# Design review: a nanobody against a DUF427 protein

The site on this DUF427 domain-containing protein from Paracoccaceae posed a mixed chemical problem. A binder had to cover leucine, valine and alanine side chains spread over strands and loops, while accommodating the polar groups and charges of both signs around them.

Target sequence: MTDASDHTGLDLTIRPAEGKWVAYTGGAIYAETSAAIELVAGDLPPVIFFPRADVAMAFFDRSSKATHAPGMGEATHFSIDAKSKVLDSAALSYEAPEAGAEAIRDYVTFNTDVVTVEKH

Starting nanobody: QVQLVESGGGLVQAGGSLRLSCAVSGRGSSRYDMGWFRQAPGKEREFVATITLRFAETLYADSVKGRFTISRDTAKNMVFLQMNSLKIEDTALYYCAVGRPRYFVGDWDEEDVDYWGQGTQVTVSS

Folding the sequences together gives this model.
Amino acid sequence: MTDASDHTGLDLTIRPAEGKWVAYTGGAIYAETSAAIELVAGDLPPVIFFPRADVAMAFFDRSSKATHAPGMGEATHFSIDAKSKVLDSAALSYEAPEAGAEAIRDYVTFNTDVVTVEKH
Amino acid sequence: QVQLVESGGGLVQAGGSLRLSCAVSGRGSSRYDMGWFRQAPGKEREFVATITLRFAETLYADSVKGRFTISRDTAKNMVFLQMNSLKIEDTALYYCAVGRPRYFVGDWDEEDVDYWGQGTQVTVSS
């Protein structure tokens, strides 16, 4: 049941991200693309999503964590097996998105607390 | 500074429900992720639930998953915890908490919290 008094967040805009984007940490690049998508919520910095084909998925392990975002669906979380350590909660993807978020299906975004995401 | 005021606690029988509310106010207070922690007598404070500002993404402690629902009203700058199917083990002082907006709803430790409420008592009886 939807109740207008239970607001869940900011309005979201999904659009192509301009330019070339790189995700890296600890001297290793985990994603590089010119076909990123950005999610914009209010005036907060955009969230950058990388096409899965441009992500070094071989270093990623699925975690048992499951989270949900209204309008987007259940997020699959990943750790990254970096050479010197495992980076917990390093990335996520919406592998079964709700209808309004189909454009980001299987794209990967990185936790900027542990992975640097830059436009080059 | 940021102030957090919890309400909605009380005495309830096992199997019952309560809804906690937390109003967040002060300069810059609209730019936070929000959540709930609890502390039972003689135990360390533990994470209960969190909800992010950006995507309203939620995460729950395993002990409350399926029974508790966190939500927020971003326009009113409030966070809520709907607690259903309450158990005696849910008896605790419940704290509202806010922290910097996260990219992900990830692990939330006490170190991630910028401001705490004073707490509201929930007591579940048999």

Structures and outcomes alike were computed, with a prediction rather than an assay deciding each comparison. Residues were numbered sequentially along each chain, not by an antibody scheme.

The starting binder engaged mainly through CDR2 and CDR3, and its Arg31, Arg100 and Asp107 formed salt bridges with target Asp43, Asp113 and Lys65, respectively. Each mutant was made from the running best, initially this design.

## CDR2 and the flanking salt bridges

T52S, A56G and D107S together left the predicted hold on the target about as it was. Binder position 52 had no steady contact with either side chain. Ala56 had rested against target Thr8 and Pro70, whereas glycine only grazed that area. Ser107 gave up the salt bridge to target Lys65, which gained a backbone hydrogen bond with binder Val105. The bridge thus seemed dispensable in this combination, but the swaps were not kept.

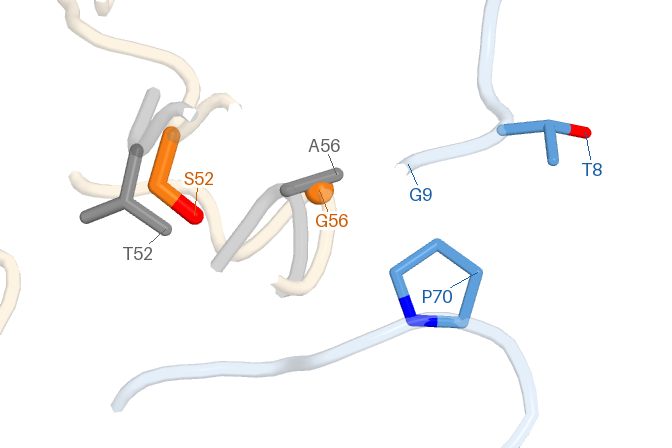
A56G and T52S near target Thr8, Gly9 and Pro70, with old side chains in gray, new ones in orange and target residues in blue. Throughout, dashed lines are the polar contacts of just the one model drawn; the text goes by what most predictions agree on, which may be fewer bonds.

For E57M against the running best, the predicted advantage went to the running best. Binder Glu57 had hydrogen-bonded to target Thr67 and Tyr94 and lain along Thr67, His68 and Ala69. The mutant could not be placed reliably, but a long nonpolar side chain may have been a poor neighbor for those hydroxyls.

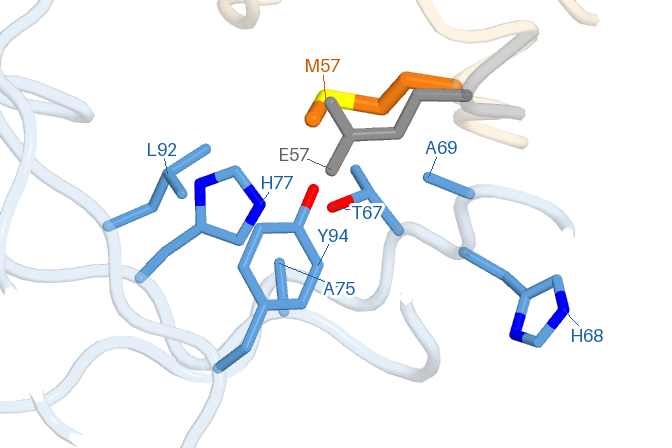
E57M beside target Thr67, His68, Ala69 and Tyr94.

Predicted binding by the R54Y, T58F and Y103S mutant resembled that of the running best, which stayed in place. Binder Tyr54 preserved arginine's contacts with target Leu44, Val47 and the Pro45 backbone, and added Ala41. Binder Phe58 kept the backbone hydrogen bond to target His68 while leaning on His68 and Pro70. Binder Ser103 still touched target Val47 but exchanged packing against Phe110 and Thr112 for a hydrogen bond to the Phe110 backbone. Gains and losses may have cancelled.

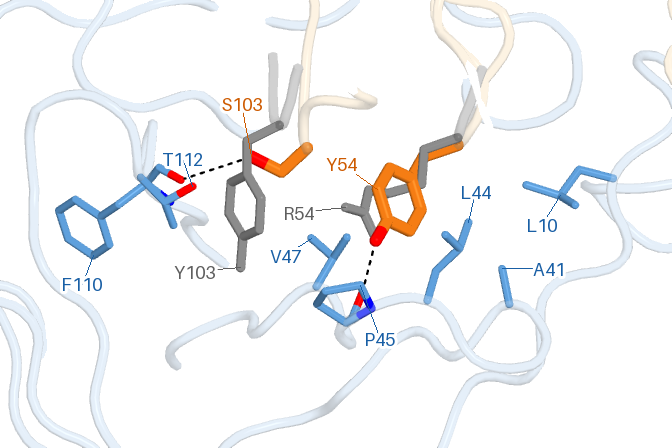
R54Y and Y103S among target Ala41, Leu44, Pro45, Val47, Phe110 and Thr112.

The modelled interface for R54G, R100Y and D107Y was likely far worse than that of the running best. Glycine removed the side chain that had covered target Leu44 and Val47, and the tyrosines removed the charges paired with target Asp113 and Lys65. No dependable pose emerged, and the blame could not be divided among the swaps.

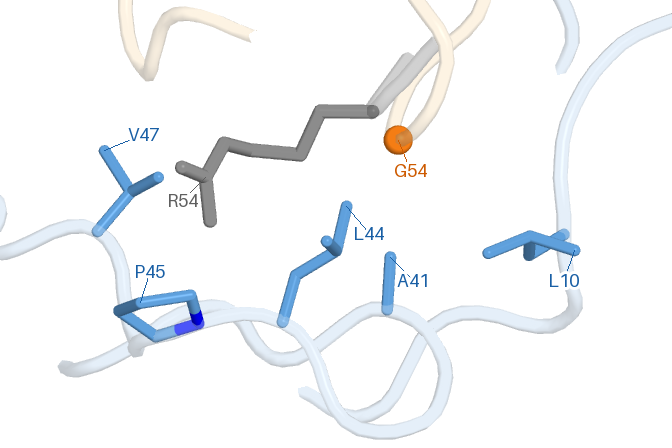
R54G near target Leu10, Ala41, Leu44, Pro45 and Val47.

I51E left the computed hold essentially unchanged and was not carried forward. Binder Ile51 had only brushed target Thr8, and glutamate found no steady partner. A few contacts shifted elsewhere, but the position appeared peripheral enough to tolerate a charge.

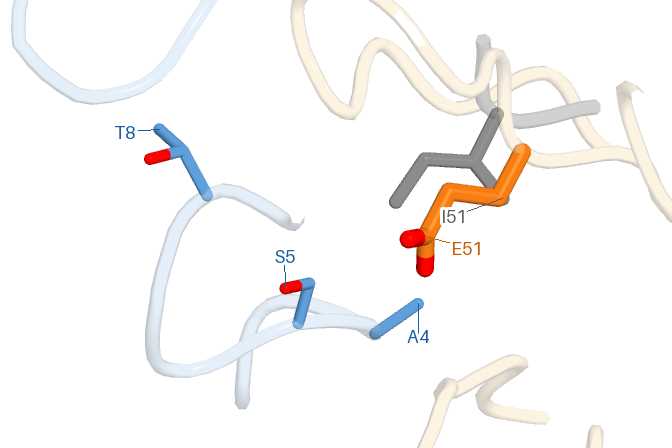
I51E near target Ala4, Ser5 and Thr8.

With L53A, E57Q and Y103T combined, the prediction favored the running best. Alanine shortened a side chain that had met target Leu10 and Leu44, glutamine removed the charge beside target Thr67 and Tyr94, and threonine replaced the ring against target Val47, Phe110 and Thr112. The mutant's placement was uncertain, and this comparison alone could not single out a cause.

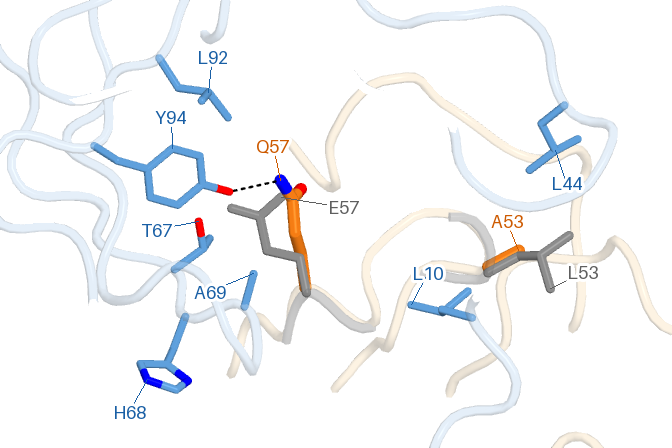
E57Q and L53A with target Leu10, Leu44, Thr67, His68 and Tyr94.

Modelled binding by the E57S mutant was comparable to that of the running best, so glutamate stayed. Serine lost the hydrogen bonds to target Thr67 and Tyr94 and scarcely reached His68 and Ala69, while binder Arg54 gained a backbone hydrogen bond with target Leu10. Lost hydrogen bonds alone therefore seemed unlikely to explain the methionine result, in which nonpolar bulk may have mattered more.

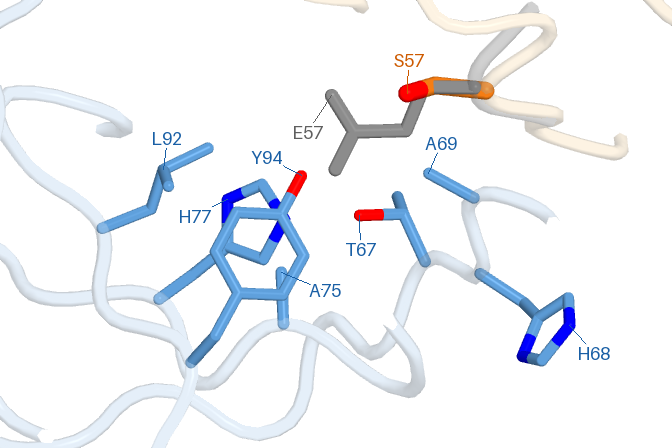
E57S beside target Thr67, His68, Ala69 and Tyr94.

## The surface around target Leu39, Leu44 and Val47

The computed interface for F55Y, T58S and Y103F was likely worse than that of the running best, and its geometry was unresolved. Binder Phe55 had sat among target Leu12, Leu39, Val47 and Met72, where an added hydroxyl might have been costly to bury. However, the binder also lost a methyl at position 58 and a hydroxyl at 103, and either could have contributed.

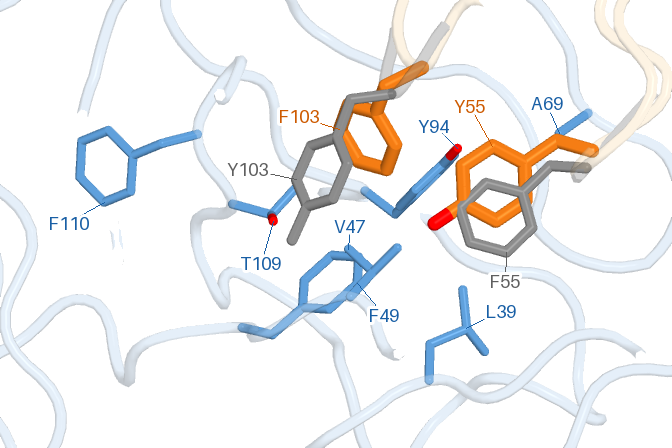
F55Y and Y103F with target Leu39, Val47, Phe49, Tyr94 and Phe110.

Y103T alone made the predicted hold tighter, and this mutant became the running best. Binder Tyr103 had pressed against target Val47, Phe110 and Thr112, which threonine touched only lightly. Elsewhere, binder Arg54 gained a backbone hydrogen bond with target Leu10 and contact with Ala41, and binder Pro101 reached target Leu44, although a few other contacts lapsed. The smaller residue may have let the loops settle differently. The earlier setback involving Y103T now pointed toward L53A, E57Q or the combination.

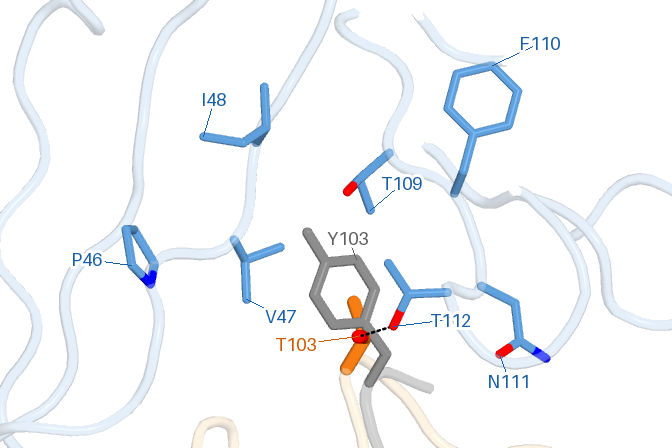
Y103T beside target Val47, Phe110, Asn111 and Thr112.

For L53F, F55T and G106M against the new running best, a large predicted advantage went to the mutant, and all three swaps were carried forward. Binder Phe53 kept target Leu44 but lost Leu10, as did the backbone of binder Arg54. Binder Thr55 retained target Leu39 while giving up Leu12 and Val47. In CDR3, Gly106 had hardly reached target Lys65, whereas Met106 lay against target Ser89 and Asn111, and binder Phe104 gained target Ser89 and Ala90. Better CDR3 packing plausibly outweighed the thinner CDR2 contacts, but no swap was tested alone.

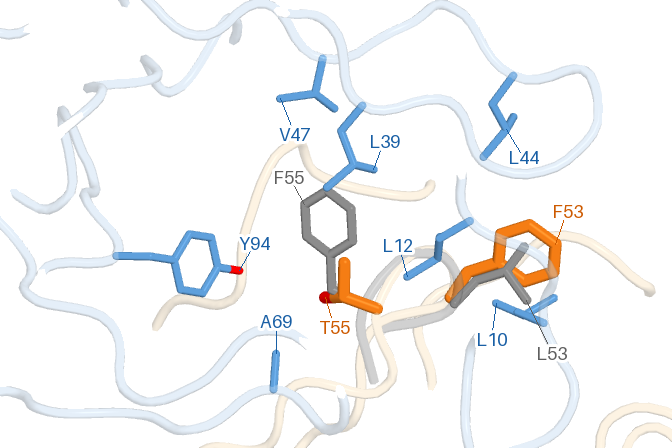
F55T and L53F among target Leu10, Leu12, Leu39, Leu44 and Val47.

## The strand faces around target Leu92, Thr67 and Phe110

Predicted binding by the F104G mutant trailed far behind that of the running best. Binder Phe104 had nestled among target His77, Ser89 through Leu92, and Thr109 through Asn111. The mutant had no reliable pose; glycine presumably left that space empty and made the loop more flexible.

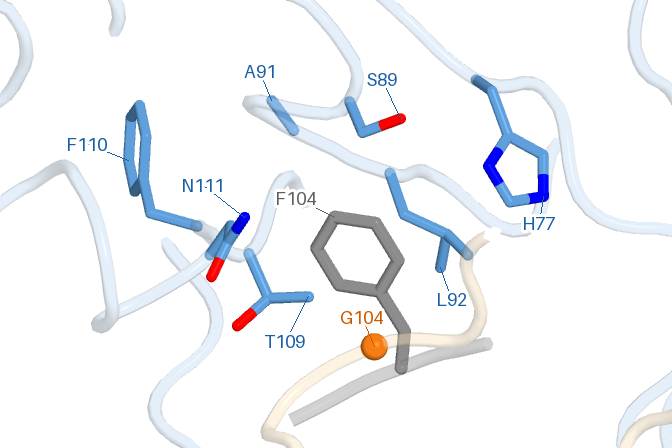
F104G laid onto the earlier design's pose, with target His77, Ser89, Ala91, Leu92 and Phe110.

The predicted interface for V105N was likely much poorer than that of the running best. Binder Val105 had rested on target Thr67, and the asparagine mutant could not be positioned with confidence. So modest a contact did not readily explain so large a loss, though branched, nonpolar valine may also have shaped the loop next to binder Phe104.

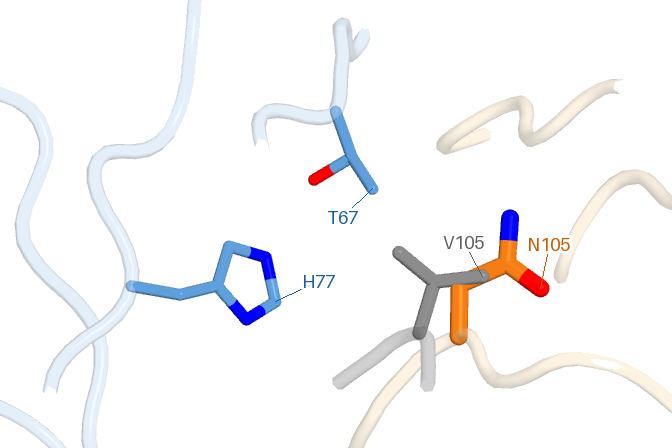
V105N near target Thr67 and His77.

L59K left the expected hold far looser. Binder Leu59 had lain against target Lys65 and Thr67. Lysine would have brought a positive charge close to another, so repulsion and lost packing were plausible causes, although no trustworthy pose confirmed them.

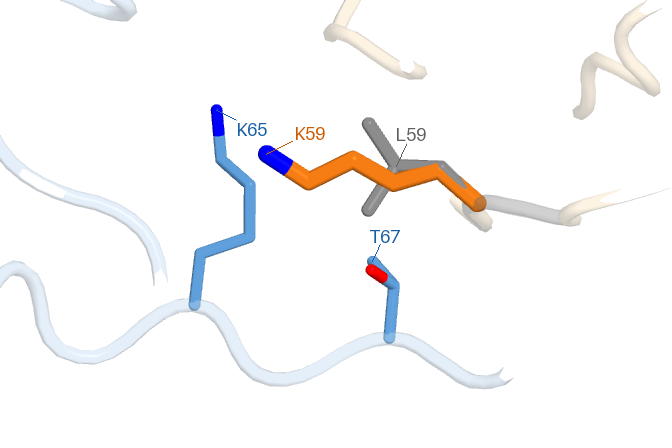
L59K laid onto the earlier design's pose, beside target Lys65 and Thr67.

Between T103R and the running best, the prediction strongly favored the running best. In that design, binder Thr103 fitted against target Val47 and Thr112 and hydrogen-bonded to the Phe110 backbone. Arginine's placement remained uncertain. Because tyrosine had been accommodated in the starting design, size alone was an incomplete explanation, and charge or the changed surroundings may have contributed.

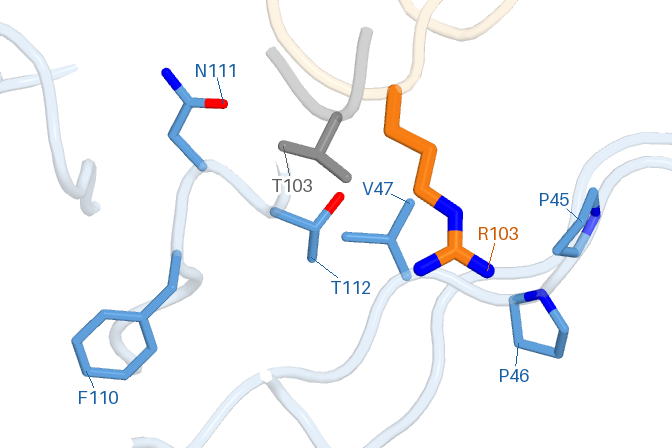
T103R among target Pro45, Pro46, Val47, Phe110 and Thr112.

Computed binding by the F104K mutant fell far short of that of the running best, with no settled pose. Lysine offered a flexible, charged chain where the binder's flat ring had met target Ala91, Leu92, Phe110 and their neighbors. Together with the glycine result, this suggested a need for nonpolar, perhaps aromatic, bulk.

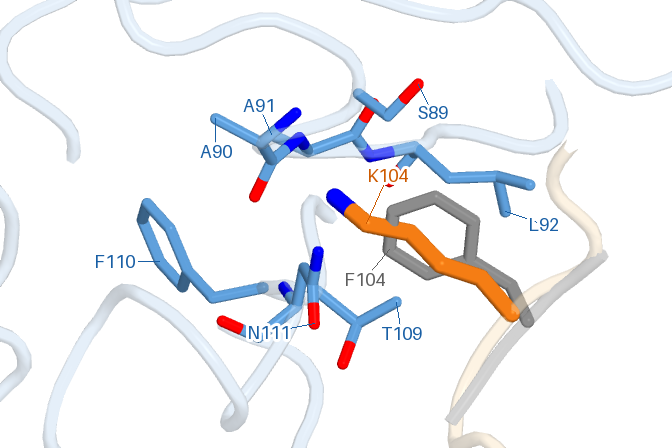
F104K laid onto the earlier design's pose, with target Ser89, Ala91, Leu92, Phe110 and Asn111.

## The whole interface

The best design overall carried L53F, F55T, Y103T and G106M. Its interface was confidently modelled, and it was predicted to bind far better than the start.

Final nanobody: QVQLVESGGGLVQAGGSLRLSCAVSGRGSSRYDMGWFRQAPGKEREFVATITFRTAETLYADSVKGRFTISRDTAKNMVFLQMNSLKIEDTALYYCAVGRPRTFVMDWDEEDVDYWGQGTQVTVSS

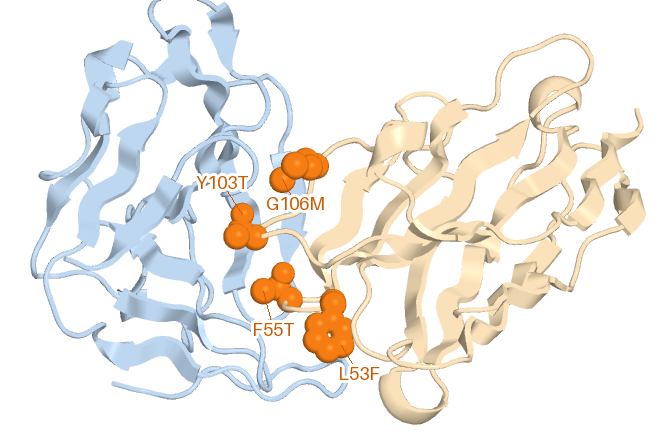
The final complex, with the target in pale blue, the binder in pale orange and side chains that differ from the start as orange spheres.

In the binder's CDR3, the predictions favored compact, polar Thr103, aromatic Phe104 and small, nonpolar Val105, supported from CDR2 by uncharged Leu59 beside target Lys65. Binder Phe53, Thr55 and Met106 were favored as a set. Binder position 57 accepted glutamate or serine, while arginine or tyrosine at 54 covered target Leu44 and Val47. Salt bridges to target Asp43, Lys65 and Asp113 remained in the final model, though their individual worth was not established.

The predictions argued against glycine or lysine at binder position 104, arginine at 103, asparagine at 105, lysine at 59 and methionine at 57. They also disfavored stripping the side chain from 54 while removing the charges at 100 and 107.